# Reshaping a minibinder against a Pontibacter DUF2059 protein

A single tyrosine is the only aromatic residue in this largely helical, methionine-rich site on a DUF2059 domain-containing protein from Pontibacter.

Target sequence: MKQLYTLTLVLLLSCASAFAQDNAKIKDIRELLHLTKAGELGMQAIKTSMESMRRTNTSVPAELWDEFEKAFTAEDLVNLNIPIYDKHYTHQDIQDMIALYKTPLGQKMLEKTPLVMQESMLKGQQYGQEVAMRIIQKMQAEGKLPKN

Starting minibinder, 74 residues: SMADFAKEQVKLEFDDPETIKLANEIIDEAEKEIKKLEKKVGGGNFFFFAFAQFFYQGVFEVIVKTFKKIAAKQ

Backbone model:
């Protein structure tokens, strides 16, 4: 009887500690995602994708983004990412990432990374155009495509 | 994969089976180029992922321009 109550109490205390740890970890994950502006960057990526869909499919309505934004927010993206981060990182990893981004270098990375990304995207697009033009020229020389 | 997505975009843009076949061949050859680059720079690089996504956008844009020009001459 006493040993059974002791084991039950230890198990209950262990569960309560696990919930408290998970809540503290989730709070820190949310802080990290806010600090890095992950929700806002994700919403911008969705907007860019919708604009791309309109370029390739004219049946996509012009107001698609405006209607989507009414129903789905940057914070919704943060919430969707919390369990993903929880699965892949320890609480200590999350705390270390927060500390890193709060350093002067971390702040510079947050400022500069979007610019480097934008330039990388432009370079990728240019390289893709160059590669496709070379392949097409080869196919024209092989008689697979008409010459211009 | 990104190449498969580009091929789905080709099917949405064109109805002619020969055009779709040739466009898919261009995408397959372009994929060989970007995969060689991926091996050189290492997988899992976030900047490379962004670069690769826009690489296929660049390929697709040239495909569309080329085949619409060919169709307009016929």
């Amino acid at each position: 009887m006493k040993q059974l109550y002791t084991l039950t109490l230890v198990l209950l205390l262990s569960c309560a500690s696990a919930f408290a740890q998970d809540n503290a970890k989730i709070k820190d994950i949310r802080e990290l995602l806010h600090l890095t502006k992950a929700g806002e960057l994700g919403m911008q990526a969705i907007k860019t994708s919708m604009e791309s869909m309109r370029r390739t499919n004219t049946s996509v309505p012009a107001e698609l983004w405006d209607e989507f934004e009414k129903a789905f927010t940057a914070e919704d993206l943060v919430n969707l990412n919390i369990p993903i981060y929880d699965k892949h990182y320890t609480h200590q990893d999350i705390q270390d990432m927060i500390a890193l981004y709060k350093t002067p270098l971390g702040q510079k990375m947050l400022e500069k990374t979007p610019l480097v990304m934008q330039e990388s995207m432009l370079k990728g697009q240019q390289y893709g155009q160059e590669v496709a033009m070379r392949i097409i020229q080869k196919m024209q020389a092989e008689g697979k495509l008409p010459k211009n | 994969s990104m190449a498969d997505f580009a091929k789905e975009q080709v099917k949405l843009e064109f109805d002619d089976p020969e055009t779709i076949k040739l466009a898919n061949e261009i995408i397959d050859e372009a994929e060989k180029e970007i995969k060689k680059l991926e091996k050189k720079v290492g997988g899992g690089n976030f900047f490379f992922f962004a670069f690769a996504q826009f690489f296929y956008q660049g390929v697709f844009e040239v495909i569309v321009k080329t085949f619409k020009k060919i169709a307009a001459k016929q």

Every structure here is computed, and every gain or loss in binding is a model's prediction rather than a measurement. Each design changes the template, meaning the best binder so far, and is compared with it. Residues belong to the binder unless identified as the target's.

## Design 1: glutamate 13 to valine, phenylalanine 67 to glycine

These changes leave the binder's predicted hold as it was. Position 13 only grazes the target either way. Gly67 gives up the ring's contact with target Leu145, while Val64 and Lys68 replace Phe60 against target Thr56, perhaps compensating.

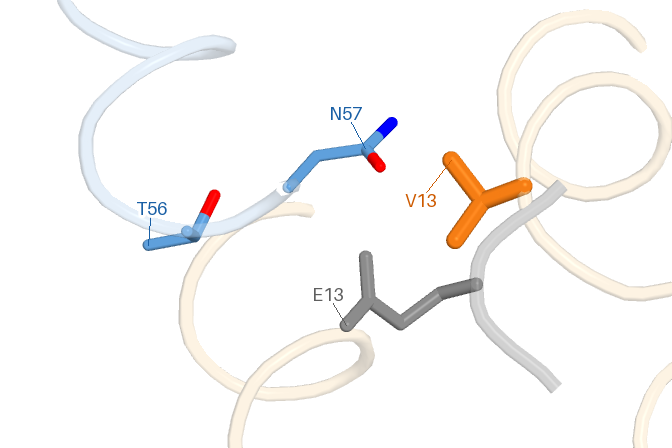
Glutamate 13 to valine, with the old side chain gray, the new one orange, and target Thr56 and Asn57 blue. In every panel, a dashed line is a polar contact in that particular model; the text goes by what most predictions agree on, which may be fewer bonds.

## Design 2: leucine 37 to valine, phenylalanines 47 and 51 to leucine

This set matches the template in predicted binding. Each leucine keeps one of its ring's partners, target Val116 for Leu47 and target Gly124 for Leu51. Val37 settles against target Tyr127, possibly covering for the missing Phe51 ring.

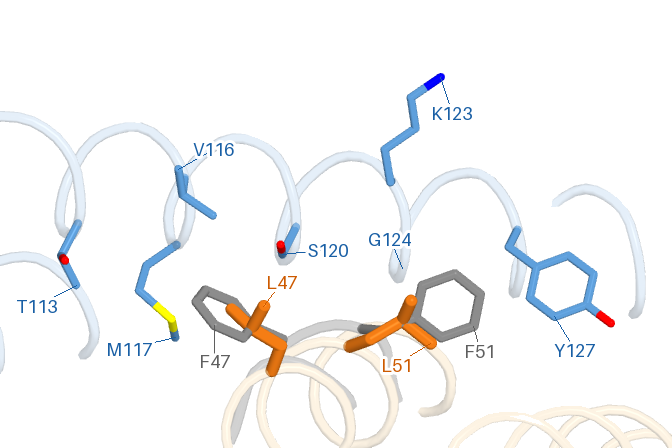
Phenylalanines 47 and 51 to leucine, near target Val116, Gly124 and Tyr127.

## Design 3: glutamate 29 to glutamine, phenylalanine 46 to arginine, valine 62 to alanine

The computed effect on binding is neutral. Gln29 still meets target Ile135 and Arg46 still meets target Met117, plausibly through their carbon stems. The shorter Ala62 keeps target Met133 but loses target Gln129 and Ala132.

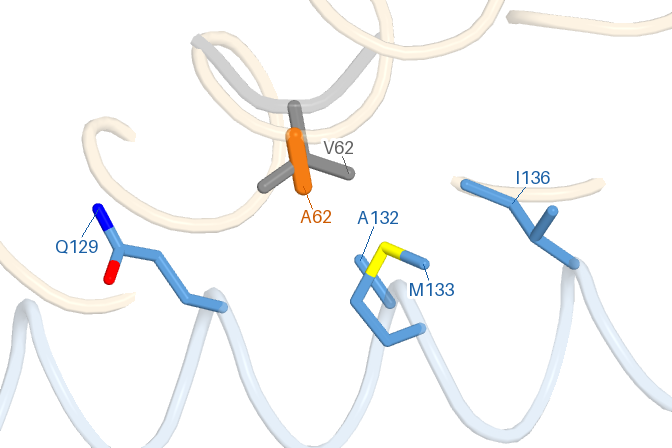
Valine 62 to alanine, near target Gln129, Ala132 and Met133.

## Design 4: glutamate 25 to methionine, isoleucine 26 to threonine, phenylalanine 51 to glutamine

Relative to the template, predicted affinity is sharply lowered, and the binder cannot be placed reliably. Ile26 normally rests on target Ile135, Ile136 and Met139, and Phe51 on target Lys123, Gly124 and Tyr127. Making both hydrophobic contacts polar probably costs more than changing the peripheral Glu25.

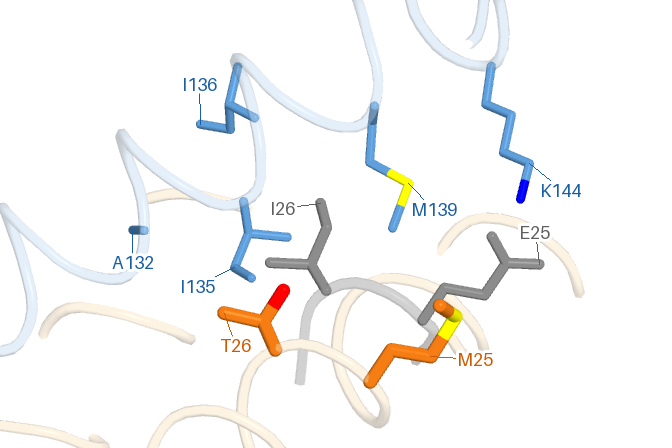
Isoleucine 26 to threonine and glutamate 25 to methionine, near target Ile135, Met139 and Lys144.

## Design 5: valine 62 to phenylalanine, isoleucine 70 to glutamine

This pair leaves the modelled grip about the same. Phe62 extends valine's contacts to target Ile136, and Gln70 stays against target Pro146 while adding a hydrogen bond to its backbone. Extra contacts need not bring a gain.

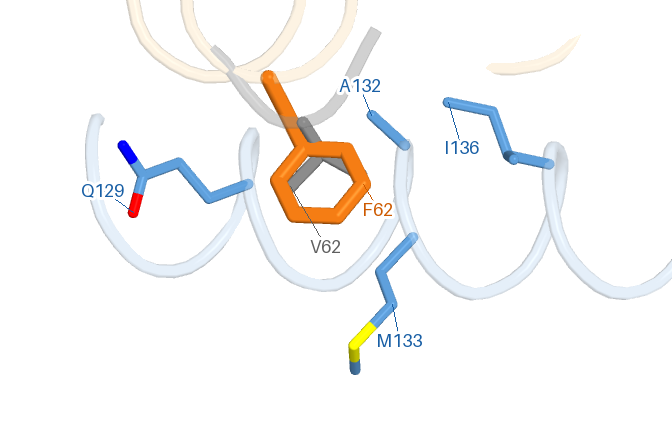
Valine 62 to phenylalanine, near target Ala132, Met133 and Ile136.

## Design 6: glutamate 29 to asparagine, glutamate 33 to leucine, phenylalanine 55 to glutamine

This set is predicted to underperform the template badly, with no dependable binding position. It removes the ring lying across target Tyr127, Gly128 and Val131, neutralizes the partner of target Arg134, and shortens the side chain against target Ile135. Any of these could contribute.

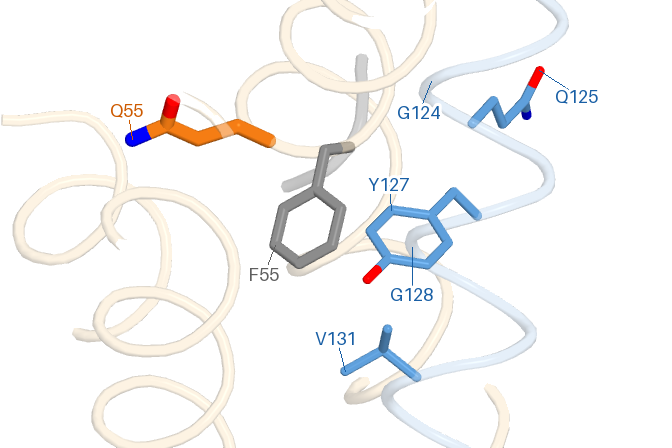
Phenylalanine 55 to glutamine, overlaid on the template's pose near target Tyr127, Gly128 and Val131.

## Design 7: glutamine 57 to arginine, lysine 69 to leucine

The effect on predicted binding is neutral. Arg57 brings a positive charge close to target Arg55 without an evident penalty. Leu69 loses only a glancing contact with target Asn148.

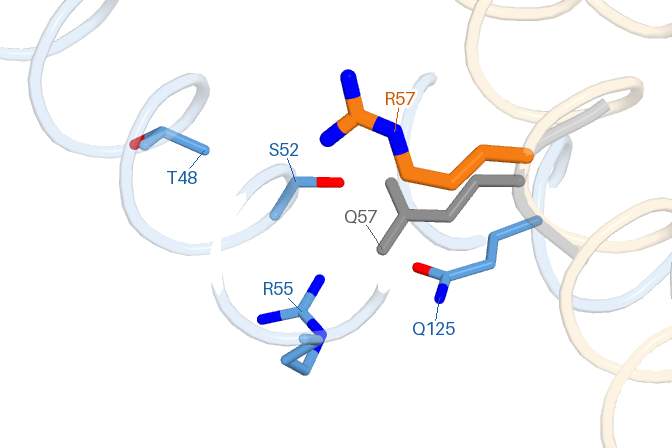
Glutamine 57 to arginine, near target Ser52, Arg55 and Gln125.

## Design 8: glutamate 33 to aspartate, phenylalanine 55 to lysine, lysine 69 to serine

Expected affinity falls far below the template's, and no trustworthy complex emerges. Lys55 would put a charge on the nonpolar patch around target Gly128 and Val131, a likely cost. The shorter Asp33 may also struggle to reach target Arg134.

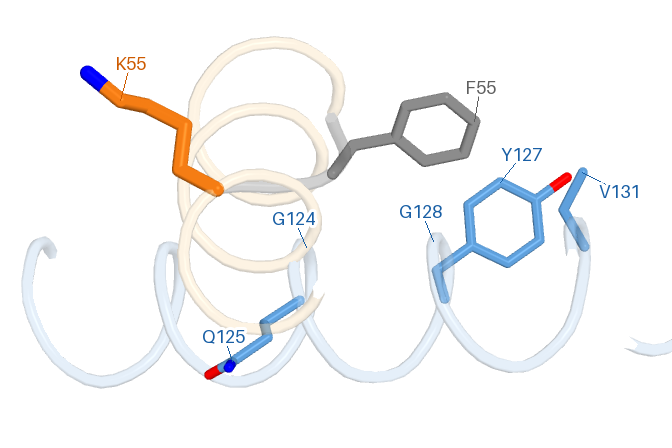
Phenylalanine 55 to lysine, overlaid on the template's pose near target Tyr127, Gly128 and Val131.

## Design 9: phenylalanine 47 to glutamate, phenylalanine 54 to glycine, phenylalanine 60 to valine

Together these tighten the predicted hold, and this design becomes the template. Yet all three positions lose contact: Glu47 retains only target Val116, Gly54 skims target Met121 and Gln125, and Val60 hardly reaches target Thr56.

The gains lie elsewhere, as Glu13 hydrogen-bonds to target Asn57 and Gln53 meets target Met121. Shedding bulk may let the binder seat better, though no single change can take the credit.

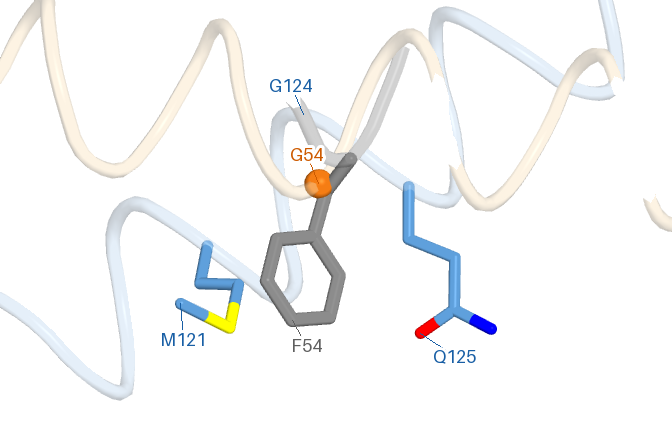
Phenylalanine 54 to glycine, near target Met121, Gly124 and Gln125.

## Design 10: glutamine 9 to phenylalanine, alanine 50 to lysine, glutamate 61 to aspartate

In the model, this set matches the new template. Position 9 trades target Met53 for Thr56, and Lys50 adds target Met121. The shorter Asp61 keeps the hydrogen bond to target Gln125 but loses that to target Gln129, so gains and losses may cancel.

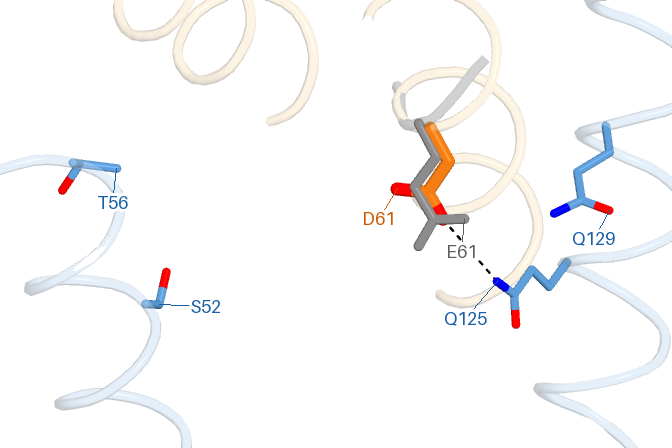
Glutamate 61 to aspartate, near target Thr56, Gln125 and Gln129.

## Design 11: glutamate 29 to glutamine, glutamate 33 to methionine, phenylalanine 55 to histidine

The computed effect is strongly negative, and the binder shifts. His55 leaves phenylalanine's patch around target Tyr127 and hydrogen-bonds to the backbone of target Ser120. Met33 loses the salt bridge to target Arg134, and Gln29 loosens from target Ile135. A polar ring may encourage a different seating.

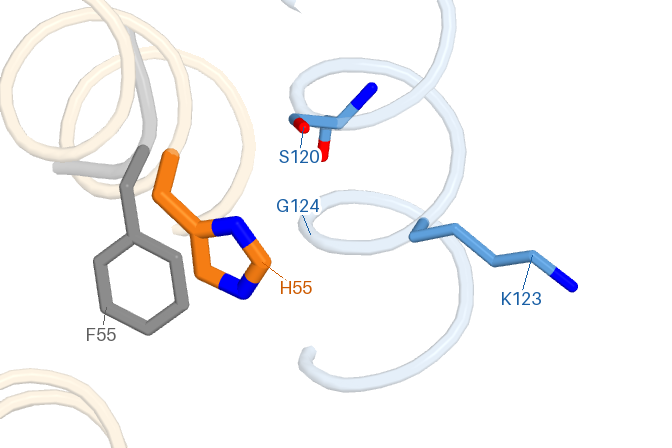
Phenylalanine 55 to histidine, with the old binder overlaid on the new pose near target Ser120, Lys123 and Gly124.

## Design 12: glutamate 33 to tyrosine, glycine 58 and valine 64 to serine

Predicted affinity is neither raised nor lowered. Tyr33 lies against target Val131, Arg134 and Ile135, suggesting that packing can replace the salt bridge. Ser58 bonds to the backbone of target Gln125, while Glu61 loses its bond to that residue. Ser64 keeps target Thr56.

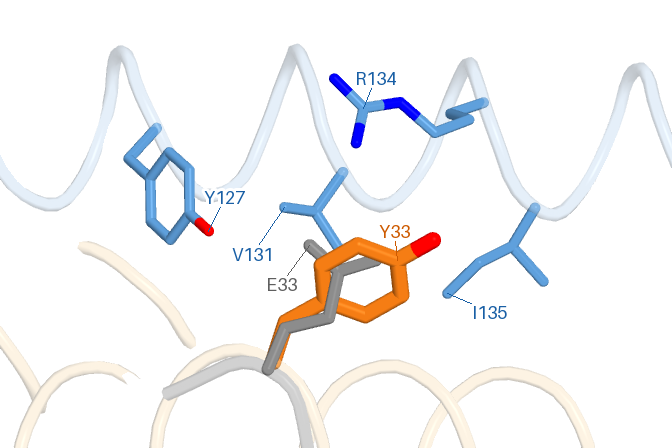
Glutamate 33 to tyrosine, near target Val131, Arg134 and Ile135.

## Design 13: glycine 54 to phenylalanine, phenylalanine 55 to glycine

Moving the ring back one position tightens the modelled hold, and both changes enter the template. Phe54 lies against target Thr48, Met121 and Gln125, spanning two helices, while Gly55 just brushes target Gly124, Gln125 and Gly128.

Glycines let helices approach closely, which may explain why having no side chain suits position 55 when polar replacements appear not to.

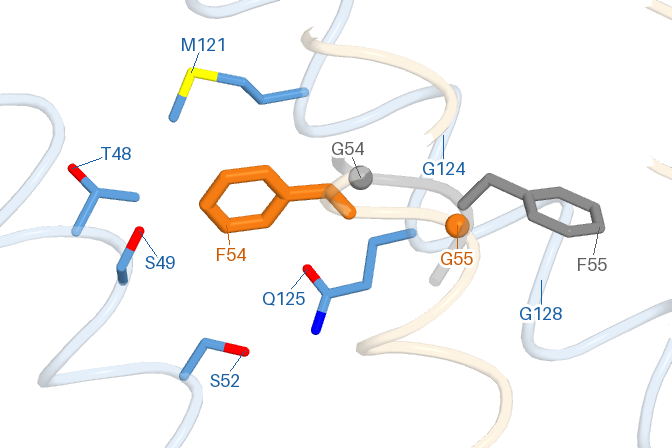
Glycine 54 to phenylalanine and phenylalanine 55 to glycine, near target Thr48, Met121, Gly124 and Gly128.

## Design 14: leucine 22 to asparagine, alanine 50 to isoleucine

This pair outperforms the template in predicted binding and is carried forward. Where alanine meets only target Met117, Ile50 also reaches target Ser120 and Met121, and its branched hydrocarbon plausibly suits the flexible methionines. Asn22 rests on target Met139 and Leu145, which leucine only grazes, and Glu25 gains a salt bridge to target Lys144. Either change could be responsible.

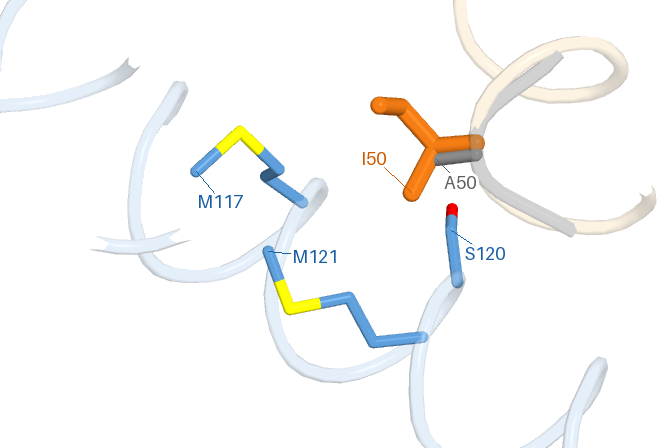
Alanine 50 to isoleucine, near target Met117, Ser120 and Met121.

## Design 15: valine 62 to phenylalanine, valine 64 to leucine, isoleucine 70 to glutamine

The effect on predicted binding is negative. Phe62 again reaches target Ile136, Gln70 bonds to target Pro146, and Leu64 keeps target Thr56. However, Phe54 loses target Gln125 and Gln57 its bond to target Ser49. Since Phe62 with Gln70 is neutral in design 5, the cause may be Leu64 or the altered template.

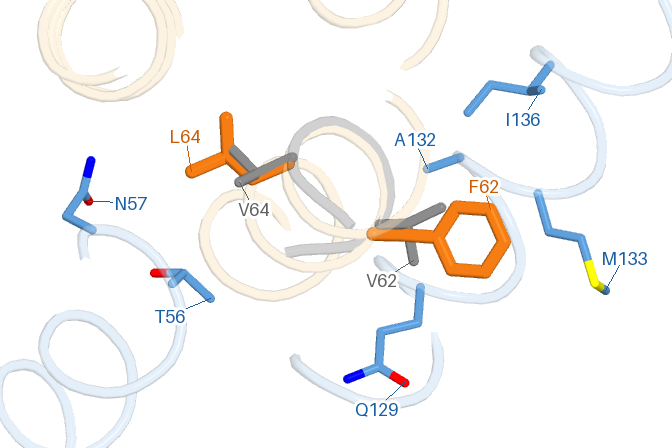
Valine 62 to phenylalanine and valine 64 to leucine, near target Thr56, Met133 and Ile136.

## Design 16: phenylalanine 51 to threonine, glutamate 61 to tyrosine

Computed affinity drops steeply, leaving the binder's placement uncertain. Threonine probably cannot replace the ring against target Tyr127. Tyrosine lacks the charge of Glu61, which pairs with target Arg55 and hydrogen-bonds to target Ser52, Gln125 and Gln129.

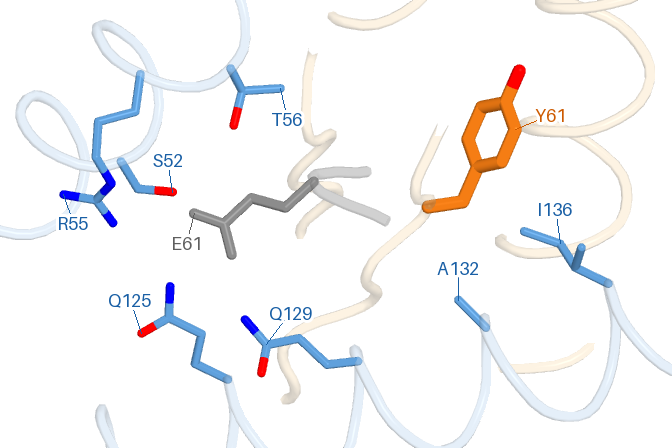
Glutamate 61 to tyrosine, overlaid on the template's pose near target Ser52, Arg55, Gln125 and Gln129.

## Design 17: phenylalanine 54 to serine, valine 64 to histidine

These changes leave the predicted hold much looser, and the binder moves. Ser54 keeps target Met121 and Gln125 but no longer spans to target Thr48 and Ser49. His64 loses target Thr56, and Phe5 and Gln9 leave target Met53. Unlike design 9, this one has no ring at 55 to fall back on, which may matter.

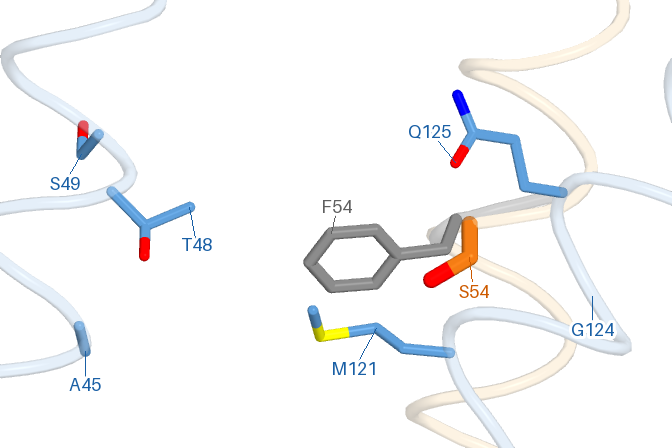
Phenylalanine 54 to serine, near target Thr48, Ser49, Met121 and Gln125.

## Design 18: phenylalanine 51 to glutamate, glutamate 61 to leucine, lysine 73 to serine

This set falls far short of the template in the model, yielding no reliable complex. It puts a charge where a ring meets target Tyr127 and a hydrocarbon where a charge meets target Arg55, both likely mismatches. It also removes the lysine bonded to the backbone of target Asn148.

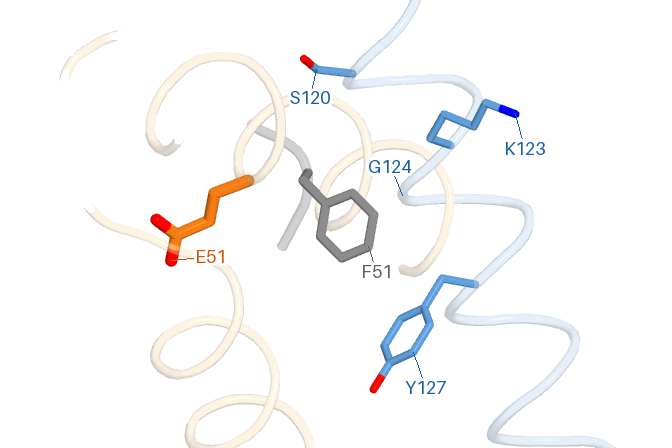
Phenylalanine 51 to glutamate, overlaid on the template's pose near target Lys123, Gly124 and Tyr127.

## Design 19: isoleucine 34 to aspartate, leucine 37 to methionine

Relative to the template, expected affinity is greatly lowered. Local contacts do not explain this, since Ile34 scarcely reaches target Tyr127 and Met37 still rests on it. Aspartate might disturb the binder's own helix packing, which would fit Phe5 and Gln9 losing target Met53.

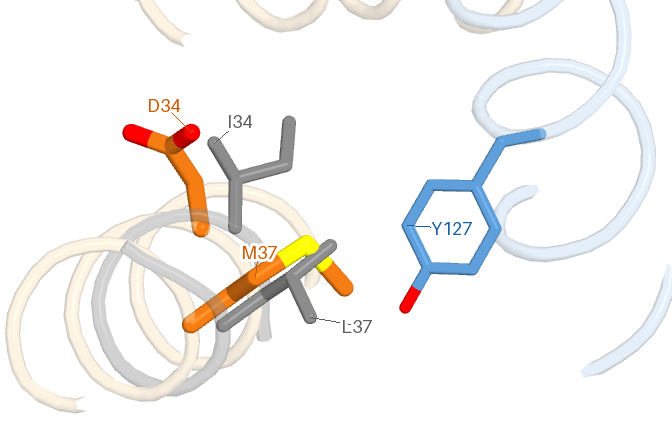
Isoleucine 34 to aspartate and leucine 37 to methionine, near target Tyr127.

## What this target wants

Design 14 is the best overall and is predicted to bind far better than the start. It carries leucine 22 to asparagine, phenylalanine 47 to glutamate, alanine 50 to isoleucine, phenylalanine 55 to glycine and phenylalanine 60 to valine.

Final sequence: SMADFAKEQVKLEFDDPETIKNANEIIDEAEKEIKKLEKKVGGGNFEFFIFAQFGYQGVVEVIVKTFKKIAAKQ

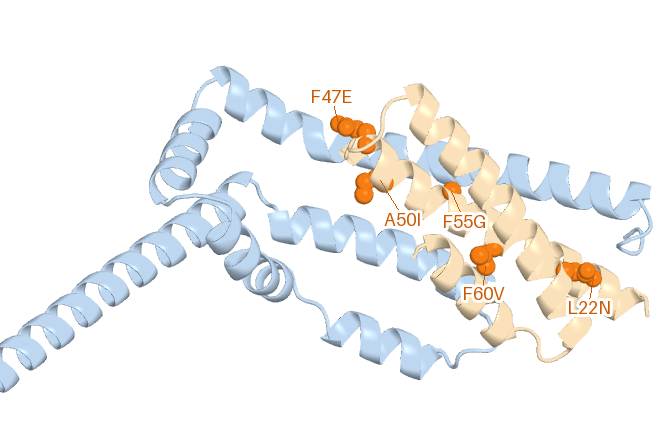
The final complex, with the target pale blue, the binder pale orange and side chains differing from the start as orange spheres.

The predictions favor selectively placed hydrophobic side chains: Ile50 against target Met117 and Met121, Phe51 against target Tyr127, and Ile26 against target Ile135, Ile136 and Met139. They prefer a ring at 54, bridging two target helices, beside a glycine at 55 that faces the target's own glycines. Rings at 47 and 60 appear dispensable.

Among polar contacts, they favor an acidic residue at 61 near target Arg55, Gln125 and Gln129. Glu13, Glu25 and Glu33 add hydrogen bonds or salt bridges, though positions 13 and 33 tolerate some replacement.

The predictions argue against polar residues at 26 or 51, long polar or charged ones at 55, bulky uncharged ones at 61, aspartate at 34, and small residues at both 54 and 55. Because every design combines changes, each of these preferences remains an inference.